Engineer: The target is elongation factor P from Sphingomonadales, possibly just one domain of it: MPILVAAVCLAAPAPALSQSGAPLTTLPVGRYQCSLPGDAGGAAWVPIEELRFSIKNASRYLSPQGDGTYLMRGKELVFTRGPLKDQRFQRMGTSILRKIGVDGSLSRLRCVRTGPLQ

The starting design is a 70-residue minibinder: QDYYEEVMRYILKAQETGKKKHFKKHKKYVIEGKNTGDKEFIEFLEDLRNRVRKSSAPQESLDVLEEALA

The two are predicted to dock like this:
């Protein structure tokens, strides 16, 4: 009753179709506030005031610490210059962003559009 | 003149429509912005090129950035 053991390496010869990238997009103009989930028994969300920002246009943002640039591809936001440089977010629906951690996973930090430019 | 805004406006219009006029305006503002000598704008163009390389944006838009940054 020997069981055949086929030693097959996990070789998935995936076709290299790297041209199916997402389109360039923009983030809606307006003010954004970022927050973390609160503790049990406390507020549902706790604001992180130093991370707030405003989107001015298709490539520019403002924050309390200065201005900079951002770029979007599909649902992925990256801040490319300025105080938020190198922070990455994934857009979740119309106006919610979740921070992408250094390991590429989504964190519990979220930013939401709270209103038009002031 | 906000060259960041104009470059993005016309790369997006070119992506959406495919019309030659938008590629021409995109190229115009890439070149004009670069010619100001603003190092931060040149870095913005490098960042944009990197994002465009892995996007579905038209190849002509990438070609404009590659030529300008060569």

Where does it sit?

Analyst: It covers target strands bearing Arg60, Leu71, Arg73 and Arg81, and loops around Leu24 and Asn57. Binder helix 1 reaches both loops, while helix 3 lies across the strands. All structures and binding outcomes here are predicted by a model rather than measured.

Engineer: What happens in the opening round, binder methionine 8 to threonine?

Analyst: It scores below the starting design. Met8, in helix 1, rests against target Ala58, Ser59 and Leu71, whereas the variant has no reliable placement. Threonine is probably too short to fill that space, and it suits helices less well.

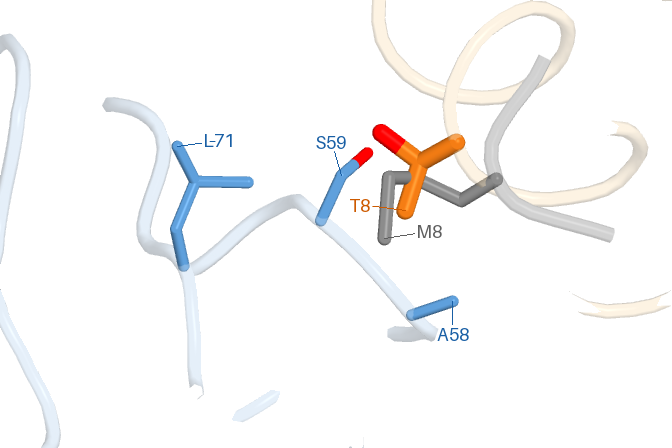
Methionine 8 to threonine, with the old side chain gray, the new one orange, and target Ala58, Ser59 and Leu71 blue. Dashes in these pictures mark polar contacts in a single prediction; some don't hold up in repeat predictions, and the text doesn't count them.

Engineer: And glutamine 15 to glutamate, along the same helix?

Analyst: The calculation strongly disfavors it against the start. Binder Gln15 touches target Pro23 and Leu24 and hydrogen bonds to the Leu24 backbone. Glutamate cannot donate such a bond, which may be why its pose is uncertain.

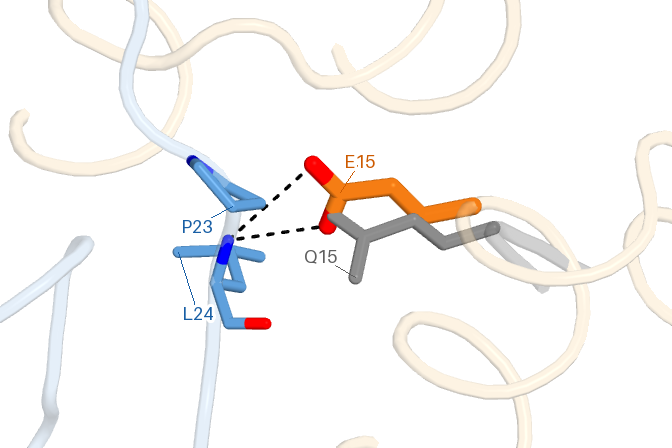
Glutamine 15 to glutamate, beside target Pro23 and Leu24.

Engineer: What about glutamate 5 to asparagine?

Analyst: Predicted affinity increases greatly, making this the current lead. Like glutamate, the new helix 1 residue lies against target Asn57, but it adds a hydrogen bond to the target's Ala58 backbone, and its own backbone bonds to target Ser59. A shorter, neutral amide seems to fit this loop more closely.

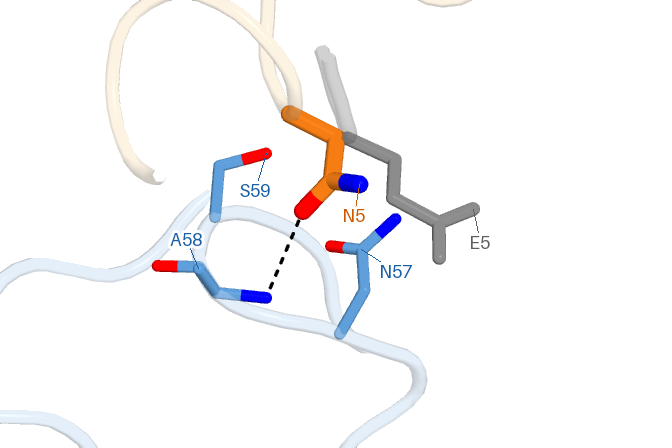
Glutamate 5 to asparagine, with target Asn57, Ala58 and Ser59.

Engineer: With Asn5 carried forward, how does aspartate 47 to asparagine fare?

Analyst: It is far inferior by the score. Both residues touch target Thr80 from helix 3, and binder Glu43 gains a salt bridge to target Lys85. Those contacts do not explain the drop, though losing a negative charge near target Arg81 might.

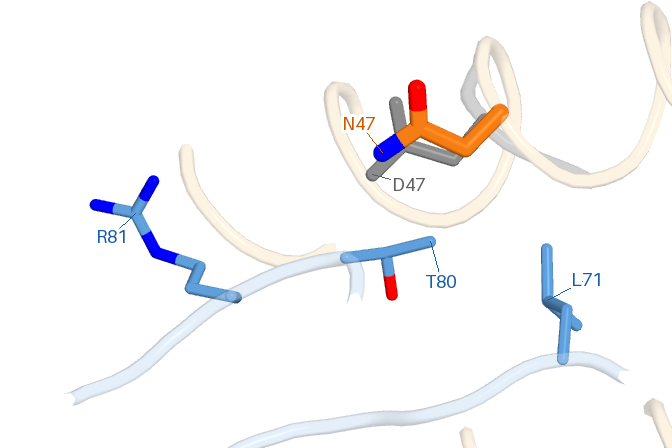
Aspartate 47 to asparagine, with target Leu71, Thr80 and Arg81.

Engineer: What does glutamine 15 to arginine do?

Analyst: It scores far below the current lead. Glutamine's contacts with target Pro23 and Leu24 give way to an uncertain placement. Arginine can donate hydrogen bonds, but its length and charge may not suit this spot.

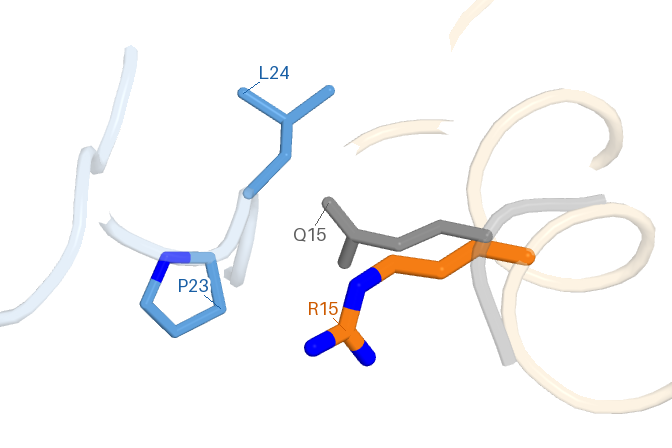
Glutamine 15 to arginine, beside target Pro23 and Leu24.

Engineer: Suppose lysine 54 to glutamate comes with serine 55 to glutamate?

Analyst: Predicted affinity decreases sharply. In helix 3, position 54 goes from touching target Arg73 to forming a salt bridge with it. In the following loop, position 55 keeps target Arg73 but trades Leu24 for Ala22, and binder Ser56 loses its backbone bond to Ala22. Disturbing the loop may outweigh the new bridge, but this round cannot separate the substitutions.

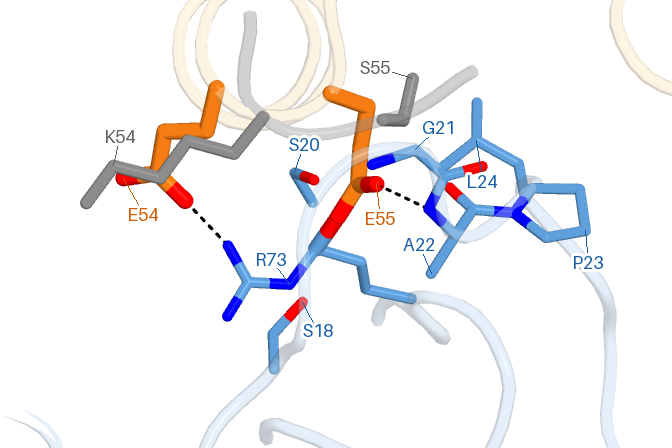
Lysine 54 to glutamate and serine 55 to glutamate, near target Ala22, Leu24 and Arg73.

Engineer: How about aspartate 2 to serine with leucine 62 to methionine?

Analyst: The pair is heavily disfavored by the calculation. Asp2, in the binder's opening loop, hydrogen bonds to target Asn57 and forms a salt bridge with target Arg60. Serine keeps neither, and binder Asn5 loses its bond to target Ala58. Position 62, in helix 4, has no lasting target contact either way, so position 2 is the likelier cause, though unproven.

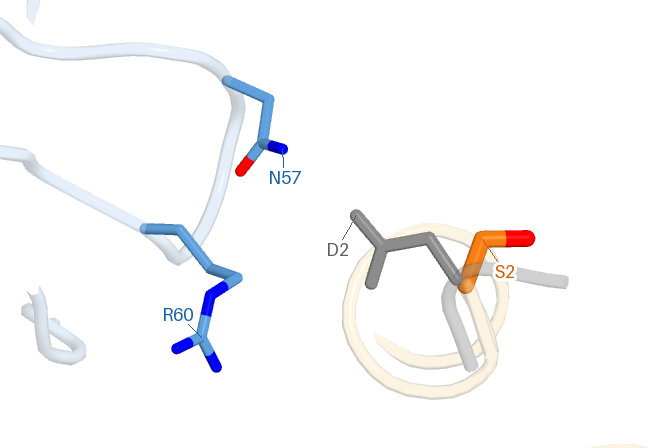
Aspartate 2 to serine, with target Asn57 and Arg60.

Engineer: And asparagine 50 to aspartate?

Analyst: That scores below the current lead. Neither residue consistently reaches the target from this part of helix 3, so the contacts offer no explanation.

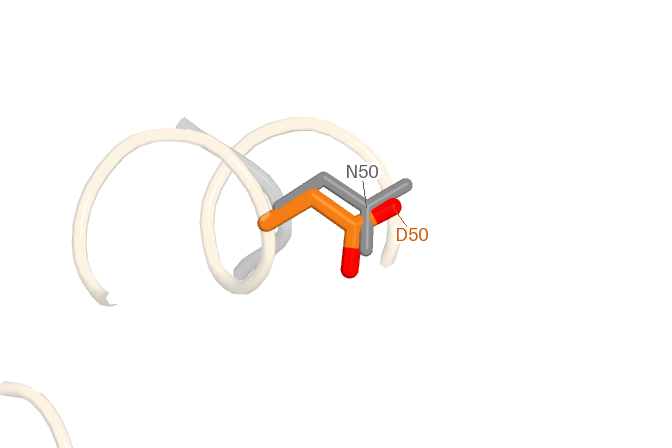
Asparagine 50 to aspartate, with no target residue near enough to draw.

Engineer: What comes of serine 55 to aspartate?

Analyst: By the score, it is much inferior. Position 55 again keeps target Arg73 and exchanges Leu24 for Ala22. Binder Ser56 loses its backbone bond to target Ala22, and binder Ala57 leaves target Leu24, although binder Leu48 now reaches it. Both variants with an acid at 55 lose the same bond, suggesting that small, neutral serine preserves the loop's fit.

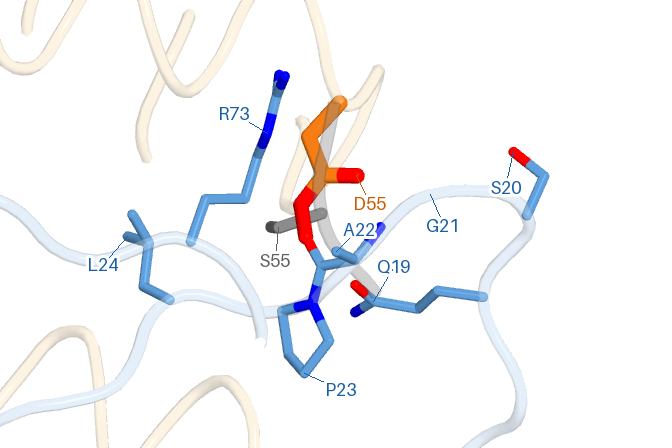
Serine 55 to aspartate, near target Ala22, Leu24 and Arg73.

Engineer: What about glutamine 15 to isoleucine together with serine 56 to tyrosine?

Analyst: Predicted affinity decreases greatly. Both original residues bond to the same target loop, Gln15 at the Leu24 backbone and Ser56 at the Ala22 backbone. The variant has no dependable pose. Isoleucine's side chain cannot hydrogen bond and tyrosine may crowd the loop, so either could be responsible.

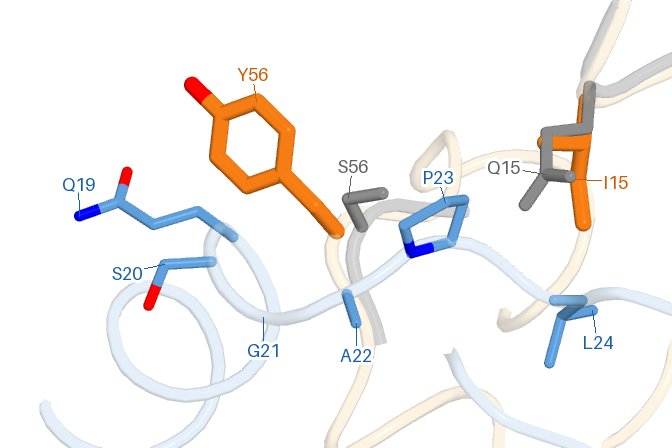
Glutamine 15 to isoleucine and serine 56 to tyrosine, laid onto the earlier pose beside target Gln19 through Leu24.

Engineer: And glutamine 15 to aspartate?

Analyst: The calculation strongly disfavors it. Where glutamine meets target Pro23 and Leu24, aspartate leaves the placement unresolved. It is shorter and lacks a side-chain donor, so it probably cannot replace the bond to the backbone.

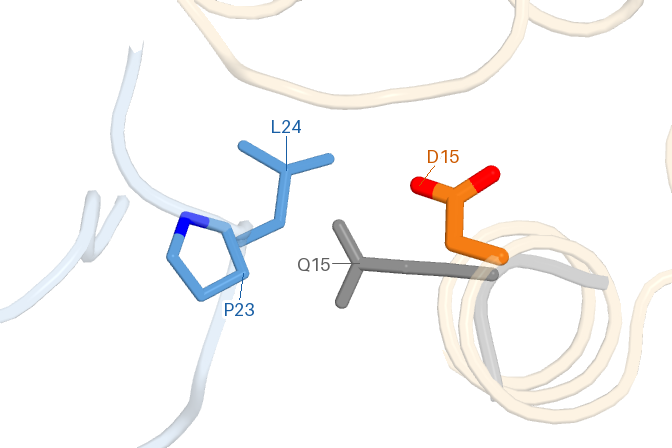
Glutamine 15 to aspartate, beside target Pro23 and Leu24.

Engineer: How does arginine 53 to lysine compare?

Analyst: It scores about level, and the current lead keeps Arg53. This helix 3 position has no persistent target contact with either residue, and the positive charge is conserved, which plausibly explains the tolerance.

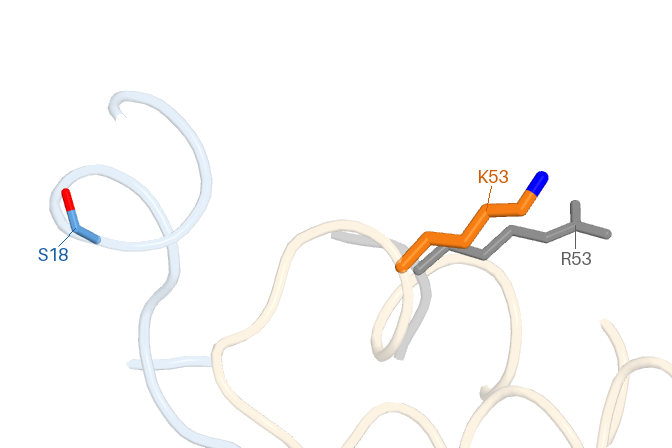
Arginine 53 to lysine, with target Ser18.

Engineer: What follows from asparagine 5 to tyrosine plus lysine 54 to glutamine?

Analyst: Together they score far below the current lead. Binder Asn5 engages target Asn57, Ala58 and Ser59, and binder Lys54 lies against target Arg73, but the variant cannot be placed with confidence. A bulky ring may not fit where the small amide does, though a cost at position 54 is also possible.

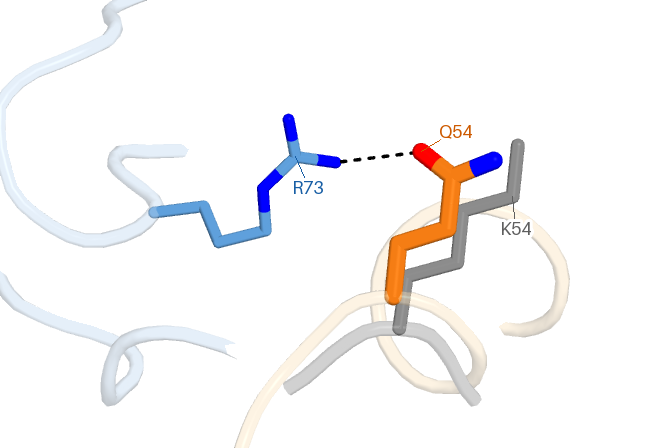
Lysine 54 to glutamine, with target Arg73.

Engineer: And leucine 48 to methionine?

Analyst: It is far inferior by the score. Leu48, in helix 3, meets target Leu71, whereas Met48 meets target Trp45 in a different binder pose. Both side chains are hydrophobic, so leucine's branched shape may help maintain the original arrangement.

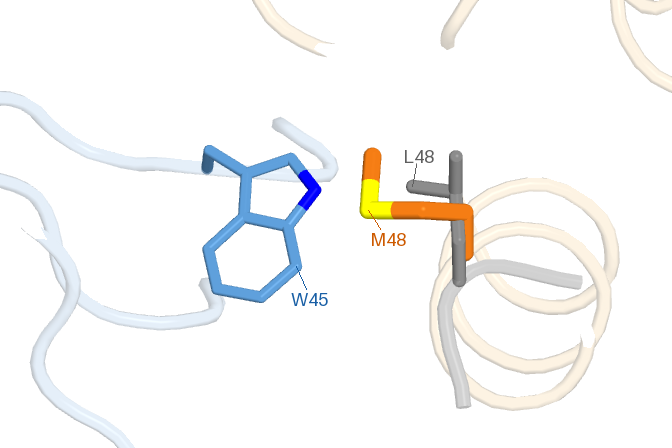
Leucine 48 to methionine, with the old binder laid onto the new pose near target Trp45.

Engineer: What does glutamine 59 to leucine give?

Analyst: A large decrease in predicted affinity. Gln59, in binder helix 4, only grazes target Ser18, and the leucine variant has no trustworthy pose. So faint a contact does not account for the result.

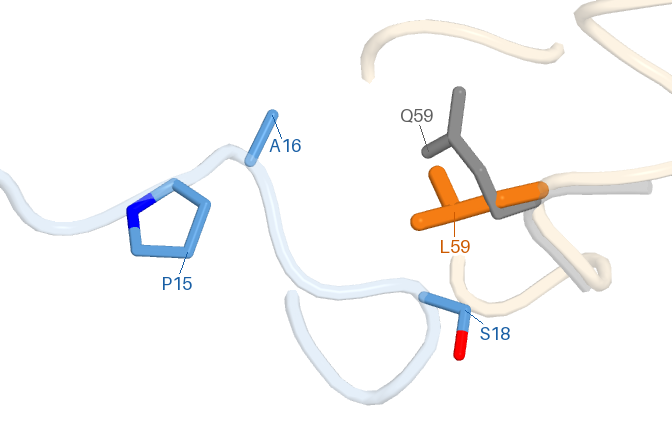
Glutamine 59 to leucine, near target Pro15, Ala16 and Ser18.

Engineer: How about glutamine 15 to tryptophan with glutamate 40 to tyrosine?

Analyst: That combination is strongly disfavored by the calculation. Trp15 still touches target Pro23 and Leu24 but lacks the bond to the backbone. Tyr40, in helix 3, reaches target Arg81 where glutamate has no regular contact, and binder Ser55 leaves target Arg73. The missing hydrogen bond fits the other position 15 results, although neither substitution is isolated.

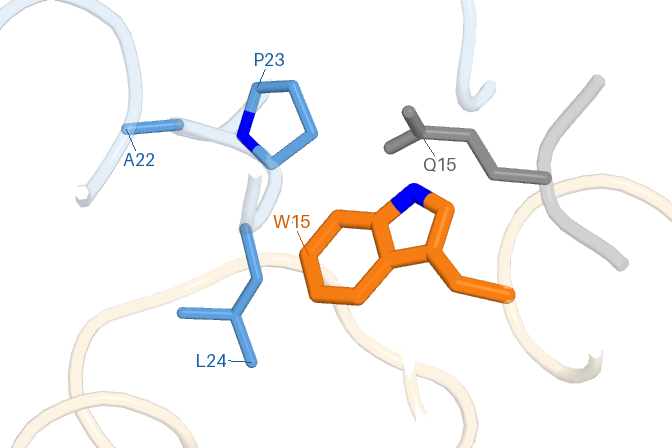
Glutamine 15 to tryptophan, with target Ala22, Pro23 and Leu24.

Engineer: What about asparagine 5 to histidine with arginine 51 to tryptophan?

Analyst: The pair is far superior by the score and becomes the current lead. Arg51, in helix 3, touches target Leu71 and Val78 but puts a positive charge near target Arg73. Trp51 spreads across target Leu71, Met72, Arg73, Glu76 and Val78, hydrogen bonds to the Met72 backbone, and bonds through its own backbone to Arg73. Broader packing and less repulsion probably help. Meanwhile, His5 keeps target Asn57 without asparagine's hydrogen bonds, and binder Phe44 leaves target Thr69. This round alone cannot divide the credit.

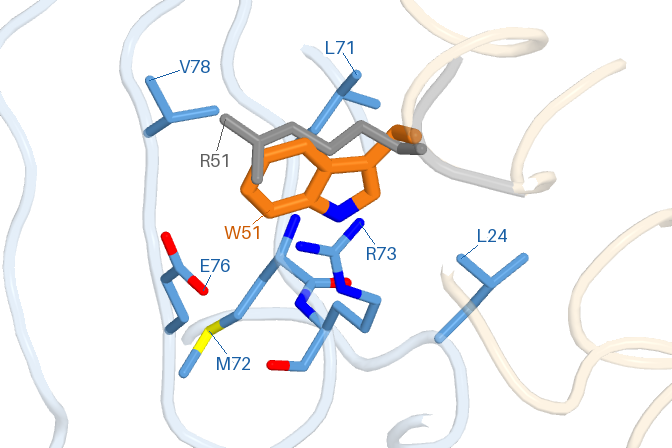
Arginine 51 to tryptophan, with target Leu24, Leu71, Met72, Arg73, Glu76 and Val78.

Engineer: Keeping Trp51, what does histidine 5 to asparagine do?

Analyst: It scores above the current lead and replaces it. Asn5 retains the contact with target Asn57 and recovers the hydrogen bond to the target's Ala58 backbone, the likely source of the gain. This also isolates tryptophan as the helpful substitution in the previous round.

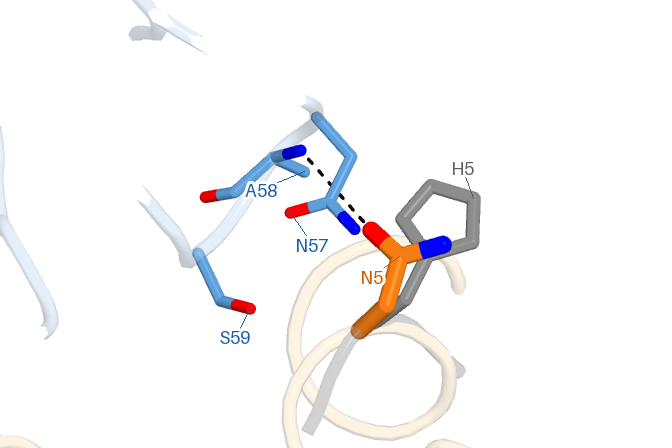
Histidine 5 to asparagine, with target Asn57, Ala58 and Ser59.

Engineer: And tyrosine 4 to histidine?

Analyst: Predicted affinity is essentially unchanged, so Tyr4 stays. From helix 1, tyrosine rests on target Arg60 and Thr69, while histidine drops Thr69 and adds a hydrogen bond to Arg60. Binder Asp2 gains packing and a salt bridge with that arginine, and binder Phe44 reaches target Ser59. The gains and the loss may cancel.

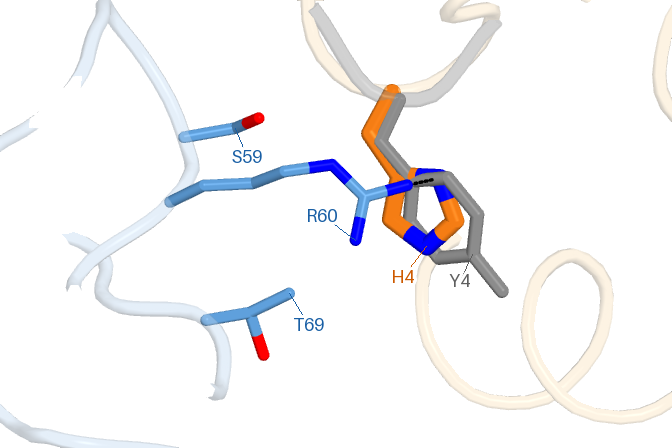
Tyrosine 4 to histidine, with target Ser59, Arg60 and Thr69.

Engineer: Which design is best overall?

Analyst: The one carrying glutamate 5 to asparagine and arginine 51 to tryptophan. It scores far above the start, and its predicted interface is confident: QDYYNEVMRYILKAQETGKKKHFKKHKKYVIEGKNTGDKEFIEFLEDLRNWVRKSSAPQESLDVLEEALA

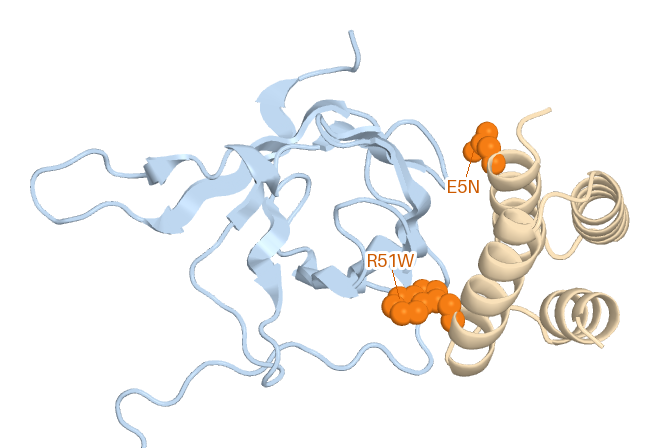
The final complex, with the target pale blue, the binder pale orange, and the changed side chains Asn5 and Trp51 as orange spheres.

Engineer: So what does this target want from a binder?

Analyst: The predictions favor a large, neutral aromatic at binder position 51, with tryptophan covering the target strands around Leu71 and Arg73. They also favor amides that bond to target loop backbones, with Asn5 reaching Ala58 and Gln15 reaching Leu24. Hydrophobic Met8 and branched Leu48 are worth keeping, as are acidic Asp47 near target Arg81 and, less certainly, Asp2. Small Ser55 appears to preserve the backbone bond between binder Ser56 and target Ala22.

Histidine at 4 and lysine at 53 are tolerated. The predictions argue against replacing Gln15, placing an acid at 5 or 55, or leaving arginine at 51 beside target Arg73. They also disfavor aspartate at 50 and leucine at 59, so a position with little target contact is not necessarily free to change.